Target sequence: MLERIRQLVLDIEAADNDFVFLPPMSEEEVGEVEEQIGVRLPEEYRTFITSVTRGEEDTGYEPLWSPADGLLLLAEGQDQPGAPFPFSPQQAADLVKRVRAGESRAIEGPCDGALPIYGGSAGEGFACLVLSGPLQGTVWSYWDLGWTPEFDAETGQIETFFEFAERVLREYLD

Starting binder sequence: SSRRKEDLTPEEERQFEAFQALLAMLRKGGPGITEEDLRTAQRILEEFPDNDFLGYVVRLVQVRAQ

Here is the predicted structure of the unmutated complex.
């Protein structure tokens, strides 16, 4: 899966000179982020940012953000990436079921236990990576100060970082 | 895809530029955010009152500057 994602990044750069993917992070740079937030980054994401790219340079609309940019998008003193993510696996499964049925709305709360990694369209918010607990490494949207899972439309399973990244990068290529 | 330049409306292009300006302000850090930056952030808020994401980022800039 990592090799497919690497190829998508290369293909996007080849197709459009306006996309700038920044160099990967060193282990020392990742260690500094992990020390700052107080938790280790999920392995898929850590592998991506150390071997493919840390994220996009300031491309604006729906970018994959570097950890440095993602941390800037948290409200200081309110959002704590090192705190527990607020949902259990059962709550997550129930929320996915409700969203698939068109019945659910985002649940309000701080952006705790997660790191912003991807910009939504202007006015939508961002997607976050869950940093710890039983849902660690899953991707959730944080919109209107509330949570909505990113999930596979066919299976109803909440996406991992590699699944999410492959999907959003492939959308760039149409 | 909305990321293609030719697929953006003029308003989407302006919103993209606004977000880039706000992100550049955040990257400067709190001490680096000037009164001119804050005036620009306020103008963005007034220009795009229905864009909740830009509104959120403007608030981050304002709080960071304090």
């Amino acid at each position: 899966m990592l090799e497919r994602i690497r190829q998508l990044v290369l293909d996007i750069e080849a197709a459009d000179n306006d996309f700038v993917f920044l160099p990967p992070m060193s282990e020392e740079e990742v260690g500094e982020v992990e020390e700052q937030i107080g938790v280790r980054l999920p392995e898929e994401y850590r592998t991506f940012i150390t071997s493919v790219t840390r994220g996009e340079e300031d491309t604006g609309y729906e970018p994959l953000w570097s950890p440095a940019d993602g941390l800037l998008l948290l409200a200081e003193g309110q959002d704590q990436p090192g705190a527990p993510f607020p949902f259990s696996p059962q709550q997550a499964a129930d929320l996915v079921k409700r969203v698939r049925a068109g019945e659910s709305r985002a649940i309000e709360g701080p952006c705790d236990g997660a790191l912003p990694i991807y910009g939504g369209s202007a006015g939508e918010g961002f997607a976050c990576l869950v940093l710890s607990g039983p849902l660690q490494g899953t991707v959730w949207s944080y919109w209107d100060l509330g949570w909505t899972p990113e999930f596979d439309a066919e299976t109803g399973q909440i996406e991992t970082f590699f699944e999410f990244a492959e999907r959003v990068l492939r959308e760039y290529l149409d | 895809s909305s990321r293609r330049k030719e697929d953006l409306t003029p308003e989407e292009e302006r919103q993209f530029e606004a977000f880039q300006a706000l992100l550049a302000m955040l990257r400067k850090g709190g001490p680096g955010i000037t009164e001119e930056d804050l005036r620009t952030a306020q103008r963005i808020l007034e220009e795009f009152p229905d864009n909740d994401f830009l509104g959120y980022v403007v608030r981050l800039v304002q709080v960071r500057a304090q």

The target is an SMI1/KNR4 family protein from Streptosporangiaceae, and the binder is a 66-residue minibinder that meets it mainly through helices 1 and 3. The site on the target combines a hydrophobic patch (Trp65, Leu72, Leu73), acidic residues (Asp58, Asp69, Asp144) and a glycine-rich stretch from Gly120 to Phe126. All structures and outcomes here are computed predictions, not measurements. Mutations are always in the binder.

## Variant 1: F16H, L23F

In helix 1, Phe16 rests on target Gly60 and Tyr61, while Leu23 only grazes target Asp58 and Leu72. Would F16H with L23F compromise the binder's hold?

Prediction: Unlikely; the hold is expected to tighten, and this variant becomes the current lead. His16 keeps the same neighbours, while Phe23 settles against target Trp65, Asp69, Leu72 and Leu73. The larger ring plausibly fills the hydrophobic patch better, though either mutation could contribute.

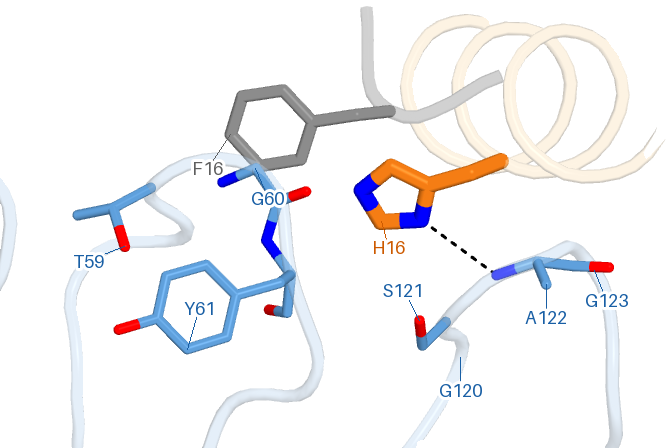
F16H beside target Gly60 and Tyr61, with the old side chain gray, the new one orange and target residues blue. The close-ups each come from a single predicted structure, whose polar contacts are dashed; some don't hold up in repeat predictions, and the text doesn't count them.

## Variant 2: R3E, R27M, R59L

Arg3 hydrogen-bonds through its backbone to target Glu62, Arg27 forms a salt bridge with target Asp69, and Arg59 has no lasting contact. Do R3E, R27M and R59L improve on the current lead?

Prediction: No, modelled binding declines. The binder shifts, Met27 merely brushes target Leu72, and Glu3 makes only faint contacts. Losing a salt bridge and positive charge probably suits this acidic surface poorly.

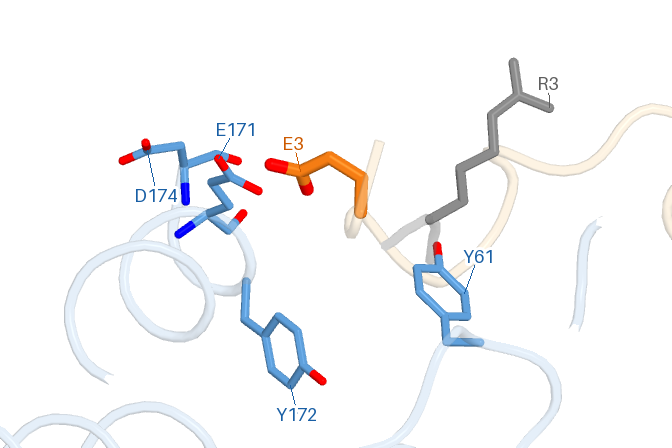
R3E near target Tyr61, Tyr172 and Asp174.

## Variant 3: S1N, Q20K

Ser1, at the binder's tip, skims target Glu62 and Glu124, and Gln20 in helix 1 hydrogen-bonds to target Asp58. What would you expect from S1N with Q20K?

Prediction: Expect roughly unchanged binding, so the lead stays. Asn1 remains peripheral, and Lys20 only grazes target Asp58 and Thr59. With no salt bridge formed, the added charge seems to bring little.

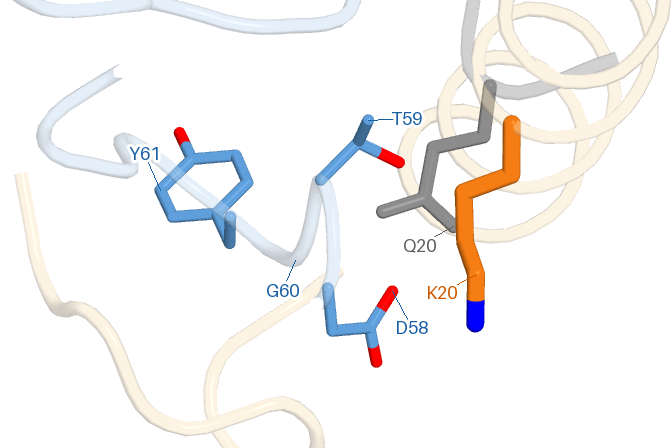
Q20K beside target Asp58, Thr59 and Gly60.

## Variant 4: F19Y, Y56Q

Phe19 in helix 1 lies against target Trp65, Leu73 and Gly120. Tyr56 in helix 3 touches target Leu145 and hydrogen-bonds to the target's Asp79 and Leu73 backbone. Are F19Y and Y56Q bad news for binding?

Prediction: Yes, computed binding suffers badly. The binder shifts, leaving Tyr19 on target Gly60 and Gln56 scarcely reaching target Asp144. The added hydroxyl may fit the hydrophobic patch poorly, although the lost bonds at position 56 could also matter.

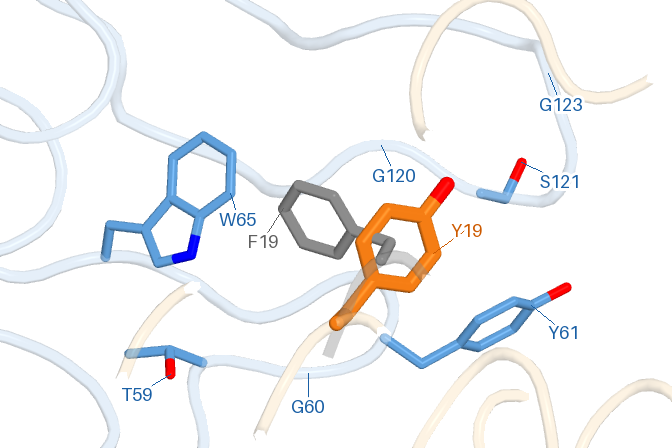
F19Y among target Gly60, Trp65 and Gly120.

## Variant 5: F23D, R27L

Phe23 covers the hydrophobic patch, and Arg27, one helical turn along, pairs with target Asp69. After F23D and R27L, does the binder attach better?

Prediction: No, it is predicted to attach far less well. It docks differently, with both new residues against target Pro23. Putting a carboxylate beside hydrophobic and acidic residues while removing a salt bridge likely makes the original arrangement unfavourable.

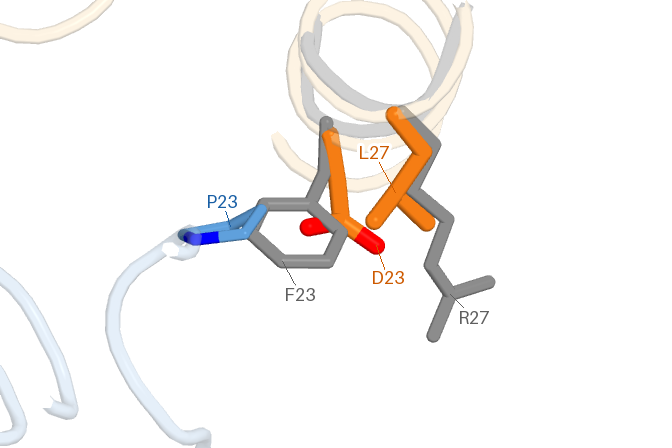
F23D and R27L with target Pro23.

## Variant 6: S1Y, R3N

In the opening loop, Ser1 hardly meets the target, while the Arg3 backbone bonds to target Glu62. Would S1Y with R3N loosen the hold?

Prediction: Unlikely; the modelled hold stays about the same, and neither mutation is kept. Tyr1 brushes target Glu171, and Asn3 brushes the target's Phe19. The lost backbone bond appears dispensable here.

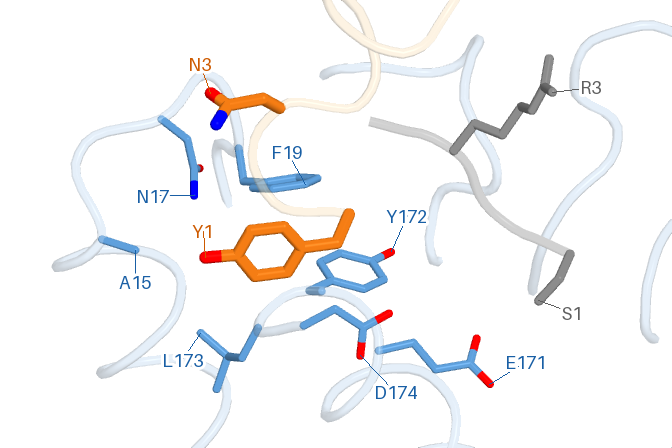
S1Y and R3N near target Phe19, Glu171 and Tyr172.

## Variant 7: S1N, D52P, L60I

Ser1 is peripheral. In helix 3, Asp52 lacks a stable partner and Leu60 leans on target Leu73 and Ala75. Does the S1N, D52P and L60I version bind better than the current lead?

Prediction: Yes, predicted binding improves, and all three mutations carry forward. Pro52 nestles against target Asp144 and Leu145, Ile60 adds target Leu74, and Asn1 stays marginal. Replacing a negative charge near target Asp144 with a nonpolar ring is a plausible reason, though its effect is not isolated.

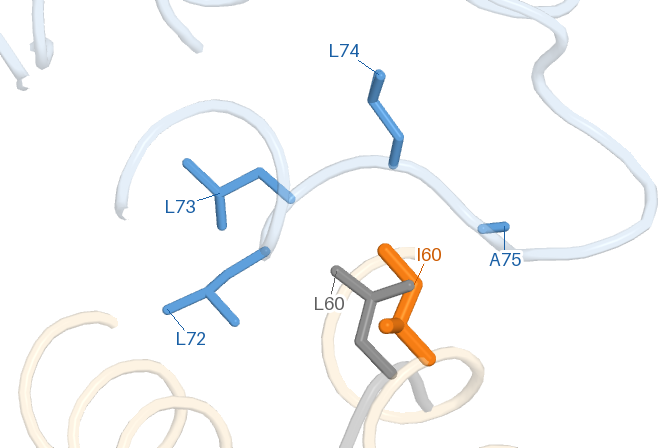
L60I beside target Leu73, Leu74 and Ala75.

## Variant 8: L26I, F53E

Leu26 in helix 1 touches target Leu72, and Phe53 in helix 3 lies along target Gly123 to Phe126. What should we expect from L26I with F53E?

Prediction: Expect much weaker binding. Ile26 still meets target Leu72, and Glu53 gains hydrogen bonds to the backbone of target Gly123, Glu124 and Gly125. However, the binder shifts and loses contacts with target Tyr61 and Ala122. The new bonds may not repay the cost of burying a charge where an aromatic ring fits.

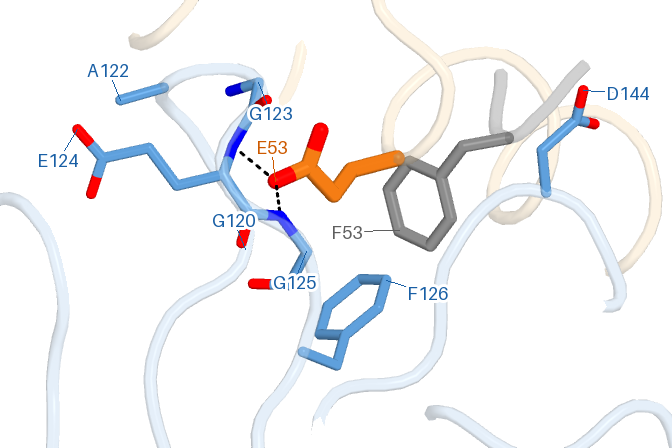
F53E against target Gly123, Glu124, Gly125 and Phe126.

## Variant 9: R3Y, R4Q, L26F

In the current lead, Arg3 contacts target Glu62, Tyr118 and Tyr172, Arg4 contacts target Phe19 and Tyr61, and Leu26 meets target Leu72. Do R3Y, R4Q and L26F spell trouble?

Prediction: Yes, computed binding suffers greatly. The binder cannot be placed reliably, so there are no new contacts to explain the result. Lost positive charge and crowding at position 26 are only possibilities.

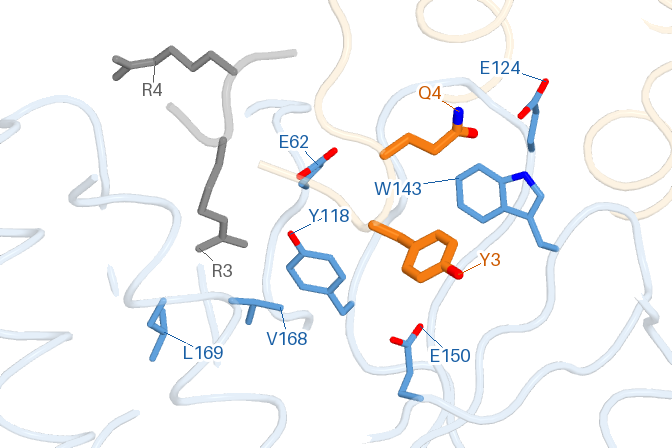
R3Y and R4Q overlaid on the earlier design's pose, near target Glu62, Tyr118 and Glu124.

## Variant 10: R3K, F23I

Arg3 bonds to the backbone of target Glu62, and Phe23 spans target Trp65, Asp69, Leu72 and Leu73. After R3K and F23I, is the binder more firmly attached?

Prediction: No, predicted attachment is far weaker. Lys3 preserves both the charge and that bond, but Ile23 reaches only target Leu73, and helix 1 loses contacts with target Ala122. A smaller, branched side chain probably cannot cover the patch as the ring does.

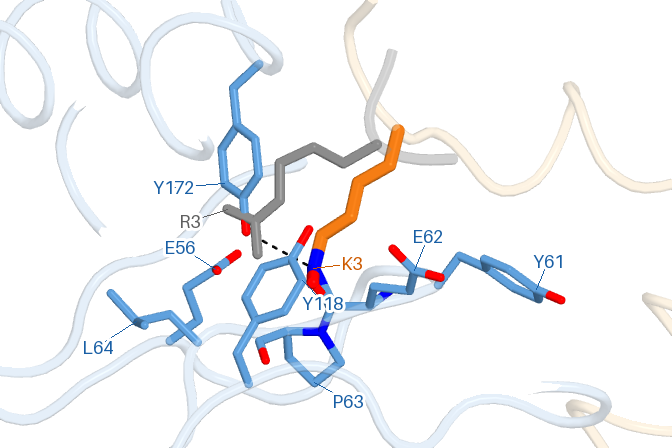
R3K beside target Glu62, Tyr118 and Tyr172.

## Variant 11: L8F, I60D

Leu8 in the opening loop skims target Ser121 and Ala122, while Ile60 rests on target Leu73 to Ala75. Would L8F with I60D compromise the hold?

Prediction: Unlikely; the computed hold is much the same, and the lead stands. Phe8 meets target Tyr61 and Ala122, while Asp60 retains target Ala75 and bonds to the backbone of target Glu76. Position 60 may tolerate a charge, or gains and losses may cancel.

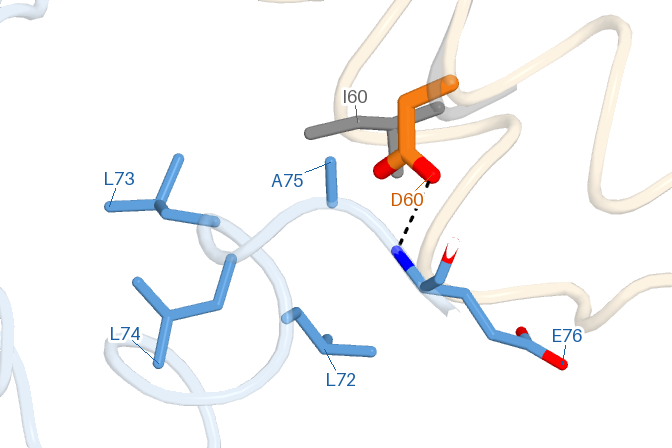
I60D near target Leu73, Ala75 and Glu76.

## Variant 12: K5R, H16F

Lys5 in the opening loop lies on target Tyr61. His16 touches target Ala122 and bonds to the backbone of target Gly60. Do K5R and H16F improve on the current lead?

Prediction: No, modelled binding declines. Both new residues contact target Tyr61, but Phe16 lacks histidine's hydrogen bond, and binder Gln15 loses its bond to target Ala122. A polar ring may better suit the exposed backbone here.

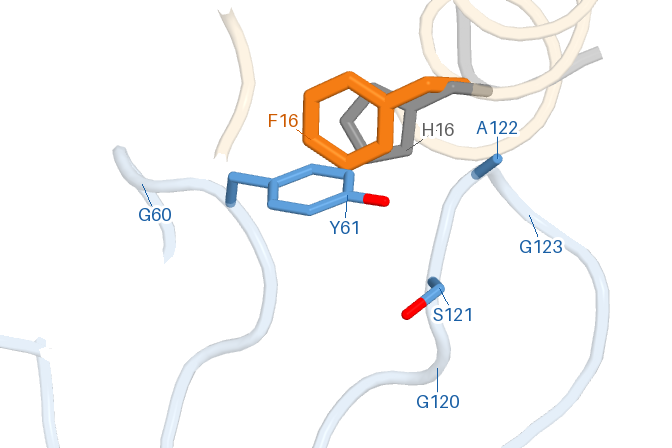
H16F among target Gly60, Tyr61 and Ala122.

## Variant 13: F23L, P52D

Phe23 fills the hydrophobic patch, and Pro52 sits against target Asp144 and Leu145. What would you expect if F23L and P52D restored the starting residues?

Prediction: Expect far weaker binding. Leu23 keeps only target Trp65 and Leu72, and Asp52 finds no lasting partner. Reduced packing and renewed repulsion from target Asp144 could both contribute.

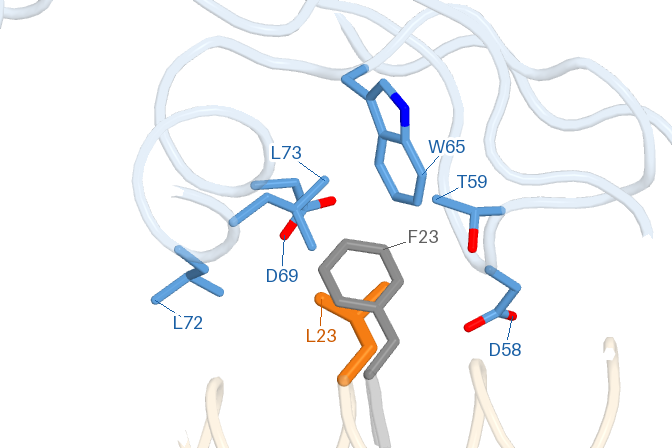
F23L facing target Trp65, Asp69, Leu72 and Leu73.

## Variant 14: Q20K, Y56N

Gln20 now rests on target Gly60, while Tyr56 touches target Leu145 and bonds to the target's Asp79 and Leu73 backbone. Are Q20K and Y56N bad news for binding?

Prediction: No, good news: predicted binding rises, and this becomes the current lead. Lys20 forms a salt bridge with target Asp58, which binder Arg27 gives up, and bonds to the backbone of target Gly60. Asn56 keeps only target Leu145. Lysine makes no such bridge in variant 3, so any benefit from it seems to depend on the rest of the binder.

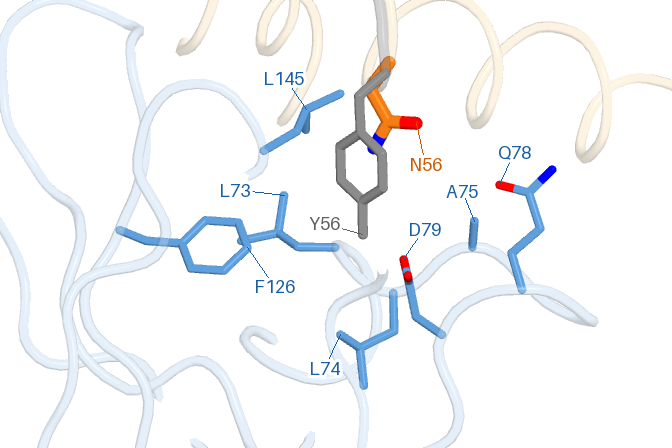
Y56N near target Leu73, Asp79 and Leu145.

## Variant 15: K5P, F23V

Lys5 leans on target Tyr61, and Phe23 now reaches target Asp58 as well as the hydrophobic patch. After K5P and F23V, does the binder attach better?

Prediction: No, it is expected to attach less well. Pro5 retains target Tyr61, but Val23 touches only target Trp65, and binder Arg27 leaves target Leu72. Valine is probably too small for this space.

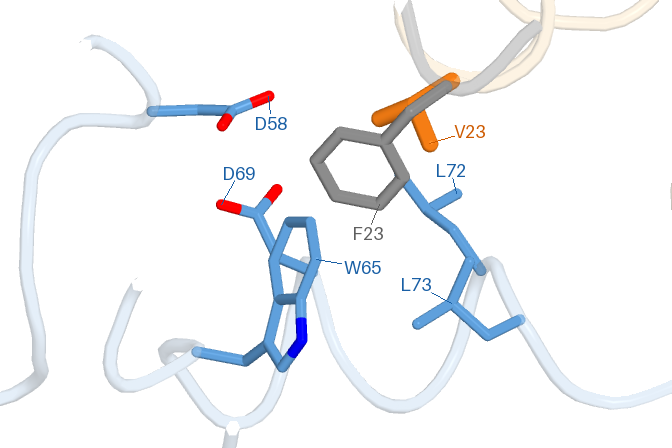
F23V facing target Trp65, Leu72 and Leu73.

## Variant 16: N51W, N56V

Asn51, just before helix 3, bonds to the backbone of target Gly123, and Asn56 touches target Leu145. Would N51W with N56V weaken the hold?

Prediction: Yes, the modelled hold weakens sharply. Trp51 only grazes target Ala122, Val56 has no stable contact, and binder Gln15 loses its bonds to target Ala122 and Glu124. Added hydrophobicity apparently cannot replace well-placed hydrogen bonds along this loop.

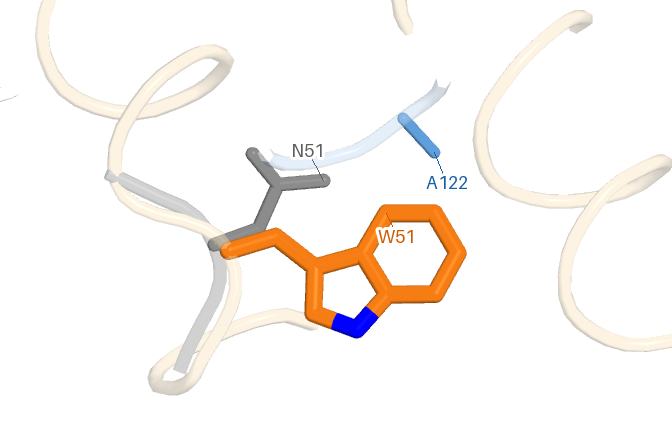
N51W near target Ala122.

## What does this target want from a binder?

The best design is variant 14, predicted to bind far better than the start. It carries S1N, F16H, Q20K, L23F, D52P, Y56N and L60I.

Final binder sequence: NSRRKEDLTPEEERQHEAFKALFAMLRKGGPGITEEDLRTAQRILEEFPDNPFLGNVVRIVQVRAQ

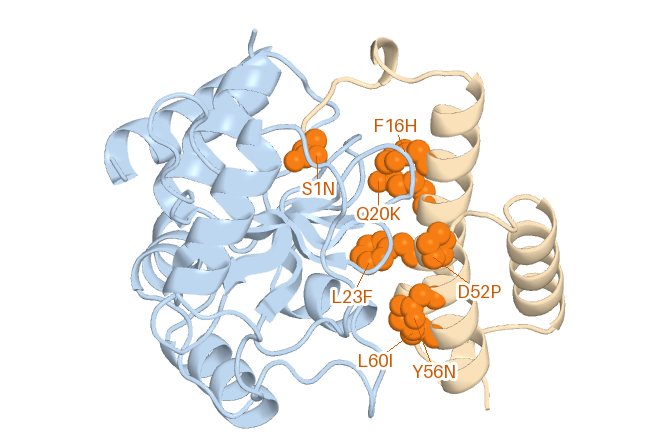
The final complex, with the target pale blue, the binder pale orange and side chains that differ from the start as orange spheres.

Every variant combines mutations, so lessons about single positions are inferences. The predictions most consistently favor phenylalanine at binder position 23, spread over target Trp65, Leu72 and Leu73 and flanked by binder Phe19 and Leu26. Beside that core they favor positive charges, with binder Lys20 and Arg27 pairing with target Asp58 and Asp69.

Along the target's loops, they favor hydrogen-bonding side chains at binder positions 16 and 51, an aromatic ring at 53, and proline over aspartate at 52. Binder positions 1 and 60 look more tolerant, and 56 does not need a large ring.

The predictions argue against shrinking binder Phe23, placing acids at 23, 52 or 53, or giving up Arg27. More tentatively, they also disfavor tyrosine at 19 and tryptophan at 51.